Engineer: This site on a dynamin family protein from Romboutsia mixes hydrophobic strand residues with charged and polar neighbours. How does a nanobody cover the greasy surface without stranding polar groups away from water?

The target: MKRKKDDSMYDSRYIELEKLMNIINKLNKELQLVKKDINNKESKSKELVSYIEQKIKENTKSIKELENPFLLFIMGSGNYGKSTLINALLQEKVIETSDIPNTWKLDLFIKSDNEKVEITYNDEREIIKSLSNGKKILKEEEDKFKISKKEISKKILTYKNKLSKDKLKEFKIEQERLHLYKSDINQIKYYLKNKKILNDFTIVDTPGLNQTLLK

The starting nanobody: QVQLQESGGGLVQAGGSLRLSCAASGTIFRILFMGWYRQAPGKERELVASITSGGSTNYADSVKGRFTISRDNAKNTVYLQMNSLKPEDTAVYYCAVILLRGGVPRNIRLYWGQGTQVTVSS

Folding the sequences together gives this model.
């Protein structure tokens, strides 16, 4: 008796996930356009997000025998950023702009009965924290960046009258290359309770421009 | 154990072309996403182009029509064809791969290449 059928089913599930992700990416782009066009019509934007979530759920039912959870990839670099879309999809503010500047990480949002945060570093070390303690760690990384940027600015000011404009620009670039803080965080997994969309999807937030749209 | 090998960078005159390659090797169960990012001196790293396992592509506005991403699934390799290069394209280009390492639950990981320098002279 061969087990090739199980391997074939597994590959087919990933193919269907890719098709679904393409549909979701198109809807994400349209959602960004709707948000751009909205003046003060709060009920319409919430209604659109709920409609999109309903359609995702309905389509997912027809392919539910695929390996769960489905992966929902969030890609793009729009003005409103991926964090705003992700919070809308979760129907709750989970990402408060704790993104770490100058750090390109993968964020995952996963269904769980026990809320926690798992942080993985570039050397593959992993730590597990409560949701609140995980947010504290992210805040500390952001603060290290801010401190390093402030110290570089002080050095630039010291040489402002001693260097030509071109040499000062080169000095700044070199100082940032050497001393601007870069976090070793590679990815963050958010394990969240009672989020409707996470019943059917794991959300995968690819490295992008989320940090440039802090509120 | 996953390793990314980048190649194809170098010095080129404005208007010229380069082709970057990134091959992923090691214990890989499934590759979900492959992309190219770049970082110019004094700027933040930015997405240039990406491709999913299903072939869906995404491009930064600044490179649309000039750059083309493609992948060879048999070799786990992604390519970036860069045409009509401009001095503003000068940067270190990084390959990024998001992959599934194991079965259930899914073990999704992000890997970065070491970077390859692209320099476009006027």
């Amino acid at each position: 008796m061969k087990r090739k059928k199980d391997d074939s089913m597994y590959d087919s599930r990933y193919i269907e996930l890719e098709k679904l992700m393409n549909i979701i990416n198109k809807l994400n782009k349209e959602l960004q356009l709707v948000k751009k066009d909205i003046n003060n019509k709060e009920s319409k934007s919430k209604e659109l997000v709920s409609y999109i979530e309903q359609k995702i759920k309905e389509n997912t039912k027809s392919i539910k025998e695929l390996e769960n959870p489905f992966l929902l990839f969030i890609m793009g670099s729009g003005n409103y950023g991926k964090s705003t879309l992700i919070n809308a999809l979760l129907q709750e503010k989970v990402i408060e702009t704790s993104d770490i500047p100058n750090t390109w990480k993968l964020d995952l949002f996963i269904k769980s009965d026990n809320e926690k945060v798992e942080i993985t570093y570039n050397d593959e070390r992993e730590i597990i924290k409560s949701l609140s303690n995980g947010k504290k760690i992210l805040k500390e990384e952001e603060d290290k960046f801010k401190i390093s940027k402030k110290e570089i600015s002080k050095k630039i000011l010291t040489y402002k009258n001693k260097l030509s404009k071109d040499k000062l620009k080169e000095f700044k670039i070199e100082q940032e290359r050497l001393h601007l803080y870069k976090s070793d965080i590679n990815q963050i997994k958010y394990y969240l309770k009672n989020k409707k969309i996470l019943n059917d999807f794991t959300i995968v937030d690819t490295p992008g421009l989320n940090q440039t749209l802090l509120k | 154990q996953v390793q990314l090998q980048e190649s194809g960078g170098g010095l080129v005159q404005a208007g010229g072309s380069l082709r970057l390659s990134c091959a992923a090797s090691g214990t890989i169960f499934r590759i979900l996403f492959m992309g190219w990012y770049r970082q110019a001196p004094g700027k933040e790293r930015e997405l240039v182009a990406s491709i999913t396992s299903g072939g869906s592509t995404n491009y930064a506005d600044s490179v649309k029509g000039r750059f083309t991403i493609s992948r060879d699934n048999a070799k786990n390799t992604v390519y970036l064809q860069m045409n009509s290069l401009k001095p503003e394209d000068t940067a270190v280009y990084y390959c990024a791969v998001i992959l599934l390492r194991g079965g259930v639950p899914r073990n999704i990981r992000l890997y970065w290449g070491q970077g390859t320098q692209v320099t476009v002279s006027s």

Analyst: That depends on which side chains meet. Every structure and binding effect here is computed, not measured. Numbering is sequential along each chain, not by an antibody scheme.

Engineer: What does the binder mutant p.Arg30Val/p.Thr52Lys/p.Ile108Ala do?

Analyst: It is a far poorer predicted binder than the start. In CDR3, Ala108 keeps the backbone hydrogen bond to target Gln187 but loses isoleucine's packing against target Leu71 and Leu108. In CDR2, Lys52 gives up target Met75, while CDR1 position 30 has no stable partner either way. Lost hydrophobic contact is the likely cost.

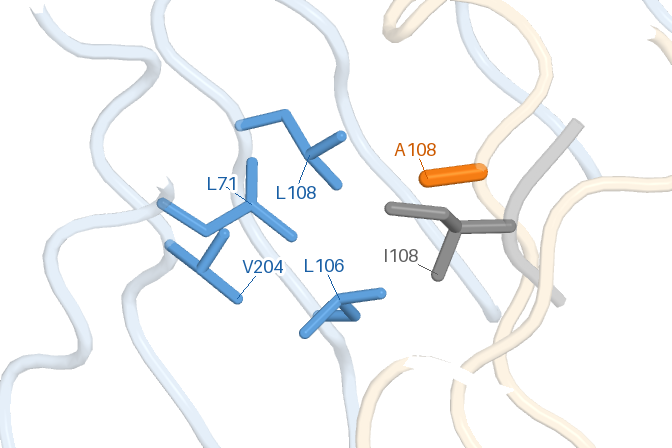
The p.Ile108Ala edit near target Leu71 and Leu108, with the old side chain gray, the new orange and target residues blue. Here and below, any dashes link polar atoms that lie close in one sampled model; the discussion ignores those that don't recur across predictions.

Engineer: And p.Ile108Glu/p.Arg109Gly?

Analyst: A far poorer predicted binder, with no reliable placement. The edits put a charge where isoleucine meets two target leucines and remove the arginine that pairs with target Glu124. Either could hurt.

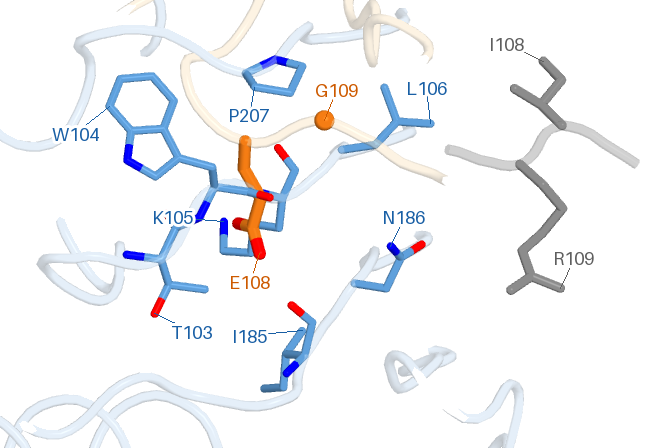
The p.Ile108Glu/p.Arg109Gly mutant laid onto the earlier pose, near target Lys105, Leu106 and Asn186.

Engineer: What about p.Ser53Arg/p.Ser56Asn in CDR2?

Analyst: Predicted binding is about unchanged. The pose moves, but neither position holds a target contact before or after.

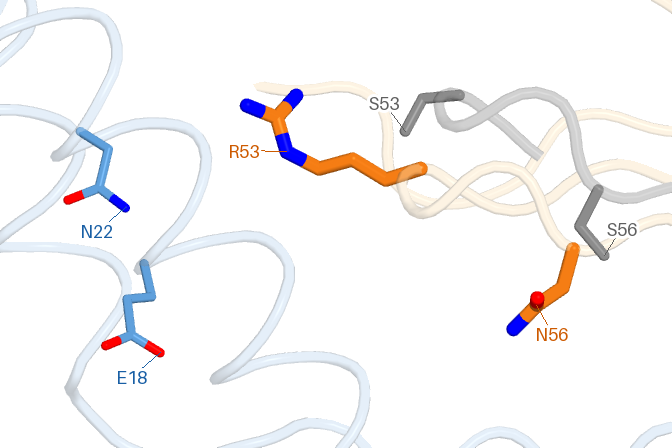
The p.Ser53Arg/p.Ser56Asn edits with target Glu18 and Asn22.

Engineer: How does p.Phe33Tyr/p.Leu100Ile/p.Arg106Leu fare?

Analyst: It is a comparable predicted binder, so the start remains the working design. CDR1's Tyr33 adds target Phe73 to Met75 and Thr206. In CDR3, position 100 stops grazing target Tyr14, and position 106 trades that ring for target Thr202 and a backbone hydrogen bond to Lys189. Gains and losses may cancel.

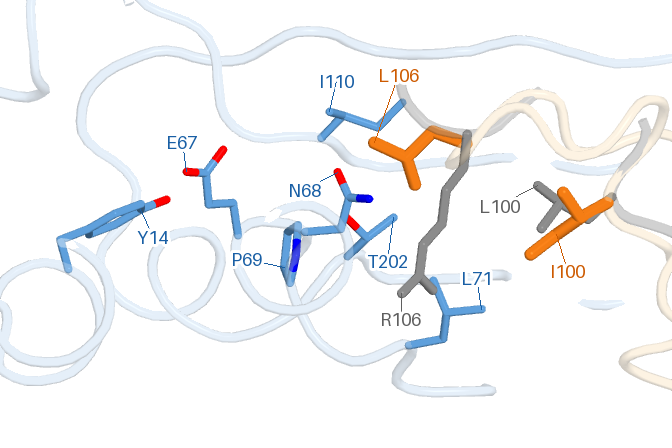
The p.Leu100Ile/p.Arg106Leu edits with target Tyr14, Pro69 and Thr202.

Engineer: And p.Ser50Tyr/p.Ser53Tyr/p.Ile98Phe?

Analyst: That makes a poorer predicted binder. In CDR2, Tyr50 rests against target Met75, which serine only brushes, and Tyr53 finds no partner. CDR3's Phe98 adds target Pro207 to Leu106 and Thr206. These gains don't explain the decline, though the shifted pose might reflect crowding.

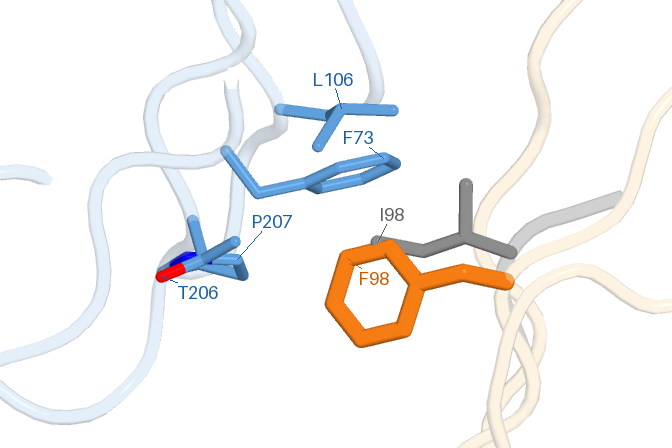
The p.Ile98Phe edit among target Phe73, Leu106, Thr206 and Pro207.

Engineer: What comes of p.Phe29Arg/p.Gly103Arg?

Analyst: A better predicted binder, which becomes the working design. Neither old residue has a stable contact. Now CDR3's Arg103 lies against target Tyr14 and hydrogen-bonds to it, as suits a long side chain with a polar tip, while CDR1's Arg29 grazes target Glu67 and Asn68. In the shifted pose, binder Val104 and Pro105 reach target Tyr10. Together these seem to outweigh binder Arg101's lost salt bridge to target Glu124.

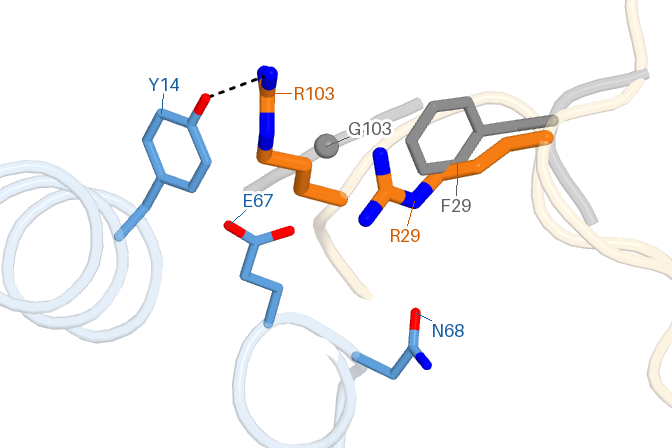
The p.Phe29Arg/p.Gly103Arg edits near target Tyr14, Glu67 and Asn68, with the old binder laid onto the new pose.

Engineer: From there, p.Arg103Met/p.Ile108Tyr?

Analyst: This mutant is a poorer predicted binder. Met103 loses both interactions with target Tyr14. Tyr108 keeps target Leu108 and the backbone bond but exchanges Leu71 for Lys189, so a large ring may fit less well than a branched chain.

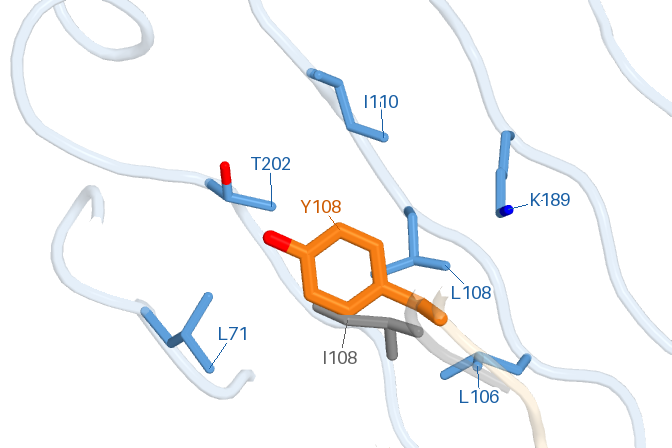
The p.Ile108Tyr edit with target Leu71, Leu108 and Lys189.

Engineer: What about p.Phe33Ile/p.Tyr111Phe?

Analyst: The result is a far poorer predicted binder. Ile33 keeps target Met75 and adds Phe73, and CDR3 position 111 still only skims target Glu124, so local contacts don't account for it. The pose change may: binder Leu32, Leu100 and Arg103 lose packing against target Leu71, Pro69 and Tyr14, respectively.

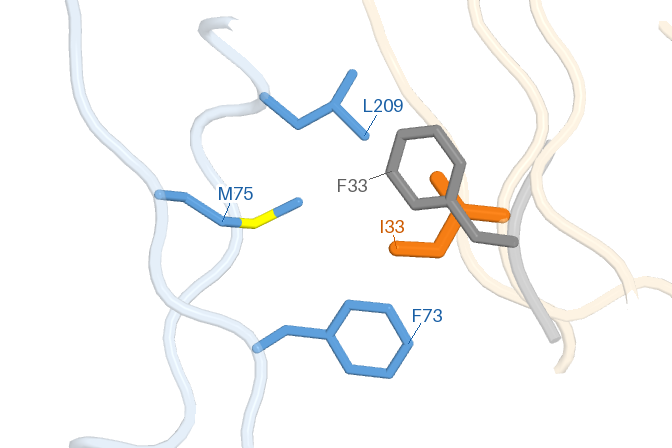
The p.Phe33Ile edit with target Phe73, Met75 and Leu209.

Engineer: And p.Arg101Asn/p.Ile108Glu/p.Leu110Ser, all in CDR3?

Analyst: Also a far poorer predicted binder. Position 101 is unengaged either way. Glu108 loses target Leu71 and Ser110 loses target Lys105, although both gain hydrogen bonds. Such bonds probably repay little, since polar groups must shed water to make them.

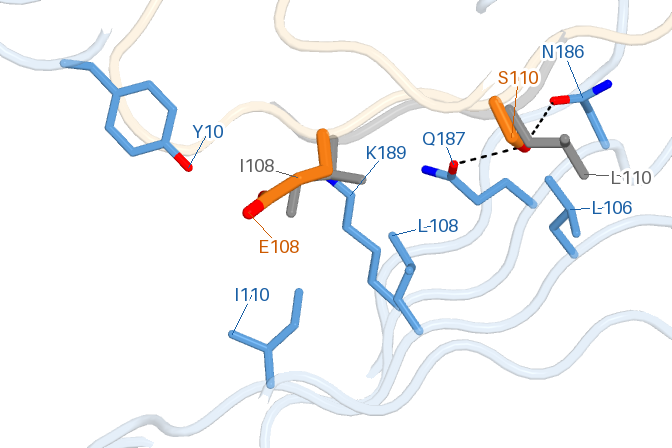
The p.Ile108Glu/p.Leu110Ser edits near target Leu108, Asn186 and Gln187, with the old binder laid onto the new pose.

Engineer: How does p.Phe33Trp/p.Thr52Leu/p.Asn107Trp do?

Analyst: It is a better predicted binder and carries forward as the working design. Trp33 spans target Phe73, Met75 and Thr206, where phenylalanine in the preceding pose meets only Met75. Leu52 swaps a glancing touch on target Met75 for packing against Phe73. CDR3 position 107 stays without a partner. Fuller cover of this hydrophobic patch plausibly helps, though no edit is isolated.

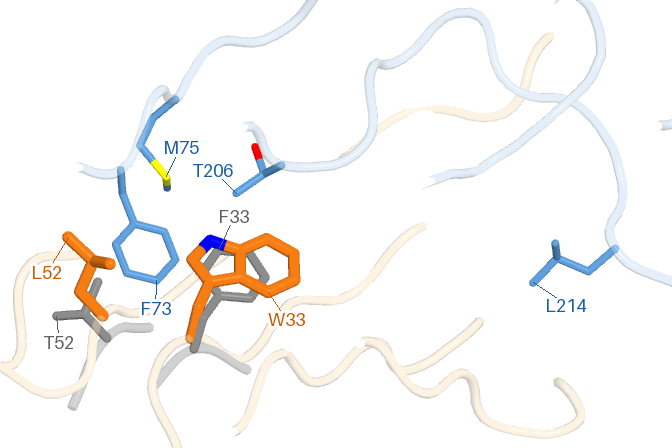
The p.Phe33Trp/p.Thr52Leu edits with target Phe73, Met75 and Thr206.

Engineer: And p.Arg29Phe/p.Leu52Asn/p.Leu99Val?

Analyst: Those give a poorer predicted binder. In the working design, Arg29 now has a salt bridge to target Glu67 and a hydrogen bond to Asn68; phenylalanine merely leans on Glu67. Asn52 lets go of target Phe73, and CDR3 position 99 remains unengaged. Both losses may matter.

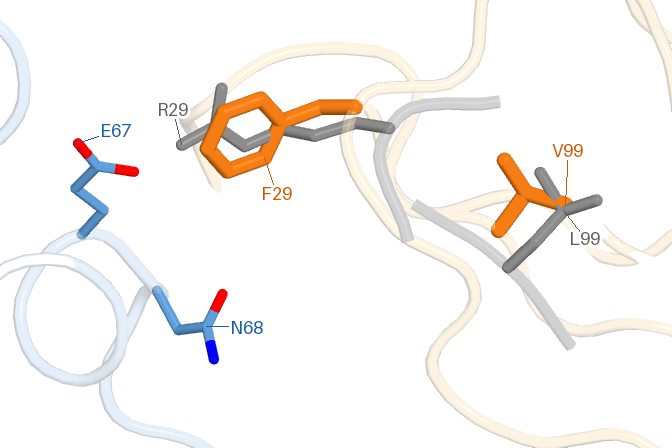
The p.Arg29Phe/p.Leu99Val edits with target Glu67 and Asn68.

Engineer: What happens with p.Ile98Pro/p.Leu110Ile?

Analyst: It becomes a far poorer predicted binder, whose pose is too uncertain to read. The original pair covers target Lys105, Leu106, Thr206 and Pro207. Proline removes a backbone hydrogen-bond donor and isoleucine branches nearer the backbone than leucine, so the base of CDR3 may be distorted.

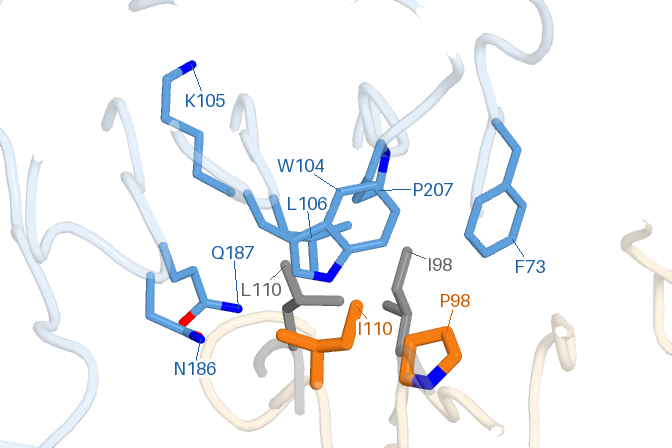
The p.Ile98Pro/p.Leu110Ile edits with target Lys105, Leu106 and Pro207.

Engineer: And p.Ser50Trp/p.Ile98Gln/p.Pro105Phe?

Analyst: Again a far poorer predicted binder without a dependable pose. Gln98 makes a hydrophobic contact position polar. Large rings replace Ser50, which brushes target Met75, and Pro105, which nestles among target Tyr10, Pro69, Ile110 and Thr202. Polarity or bulk could be responsible.

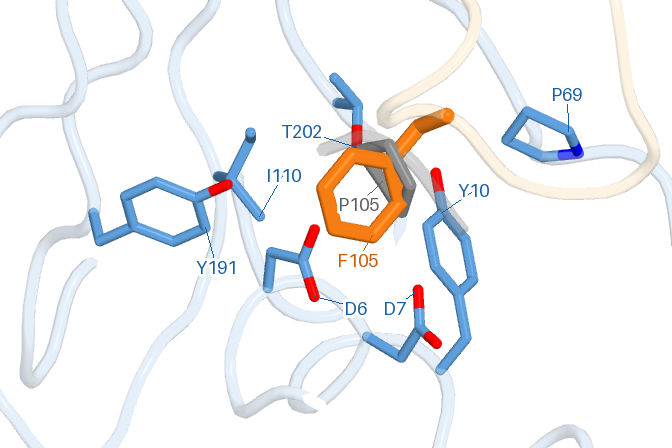
The p.Pro105Phe edit with target Tyr10, Pro69, Ile110 and Thr202.

Engineer: What about p.Arg29Gly/p.Trp33Phe/p.Arg103Gly?

Analyst: That is a poorer predicted binder. Gly29 loses the polar links to target Glu67 and Asn68, Phe33 loses target Phe73, and Gly103 loses target Tyr14. Binder Val104 and Pro105 also leave target Tyr10, suggesting that the arginines help position CDR3.

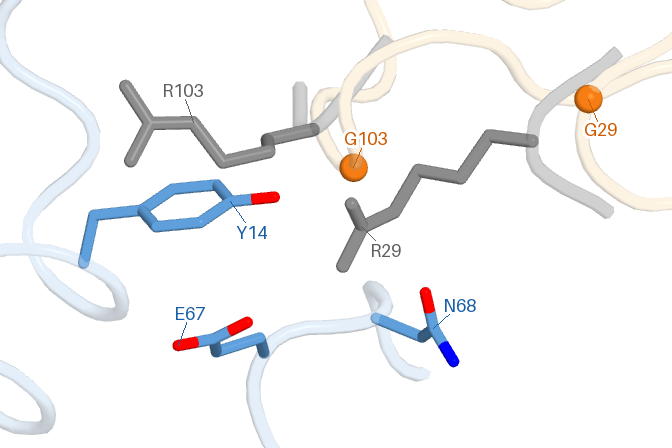
The p.Arg29Gly/p.Arg103Gly edits with target Tyr14, Glu67 and Asn68.

Engineer: And p.Trp33Tyr/p.Pro105Tyr?

Analyst: A poorer predicted binder results. Tyr33 keeps tryptophan's partners, but Tyr105 retains only target Ile110. That points toward a need for compact proline, without separating the edits.

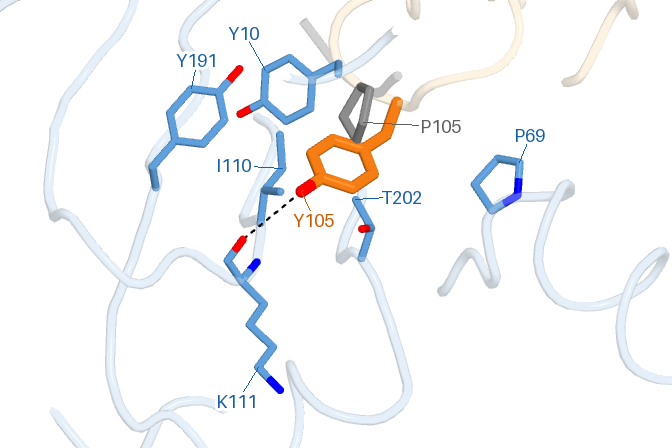
The p.Pro105Tyr edit with target Tyr10, Pro69, Ile110 and Thr202.

Engineer: Which design comes out best overall?

Analyst: The one carrying p.Phe29Arg/p.Phe33Trp/p.Thr52Leu/p.Gly103Arg/p.Asn107Trp, a far better predicted binder than the start, with a confidently modelled interface.

Its sequence: QVQLQESGGGLVQAGGSLRLSCAASGTIRRILWMGWYRQAPGKERELVASILSGGSTNYADSVKGRFTISRDNAKNTVYLQMNSLKPEDTAVYYCAVILLRGRVPRWIRLYWGQGTQVTVSS

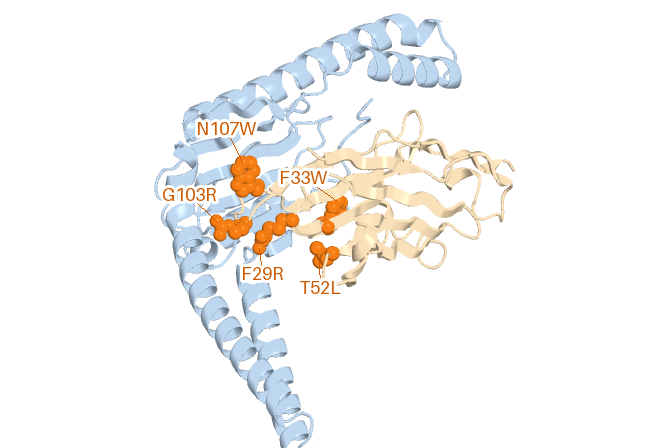
The whole final complex, with the target pale blue, the binder pale orange and side chains differing from the start as orange spheres.

Engineer: So what does this target want?

Analyst: The predictions favor aliphatic binder residues Ile98, Ile108 and Leu110 over the target's strand leucines, with backbone hydrogen bonds to target Gln187. They favor a broad aromatic at binder position 33, with Leu32 and Leu52, around target Phe73, and compact Pro105 against target Tyr10. Framework Tyr37 and Trp112 cover target Pro207. Binder arginines 29, 103 and 109 meet target Glu67, Tyr14 and Glu124, respectively.

Because edits come in groups, individual blame is uncertain. Still, the predictions argue against shrinking the aliphatic core or making it polar, putting rings as large as phenylalanine's at binder positions 98, 105 or 108, and removing those arginines.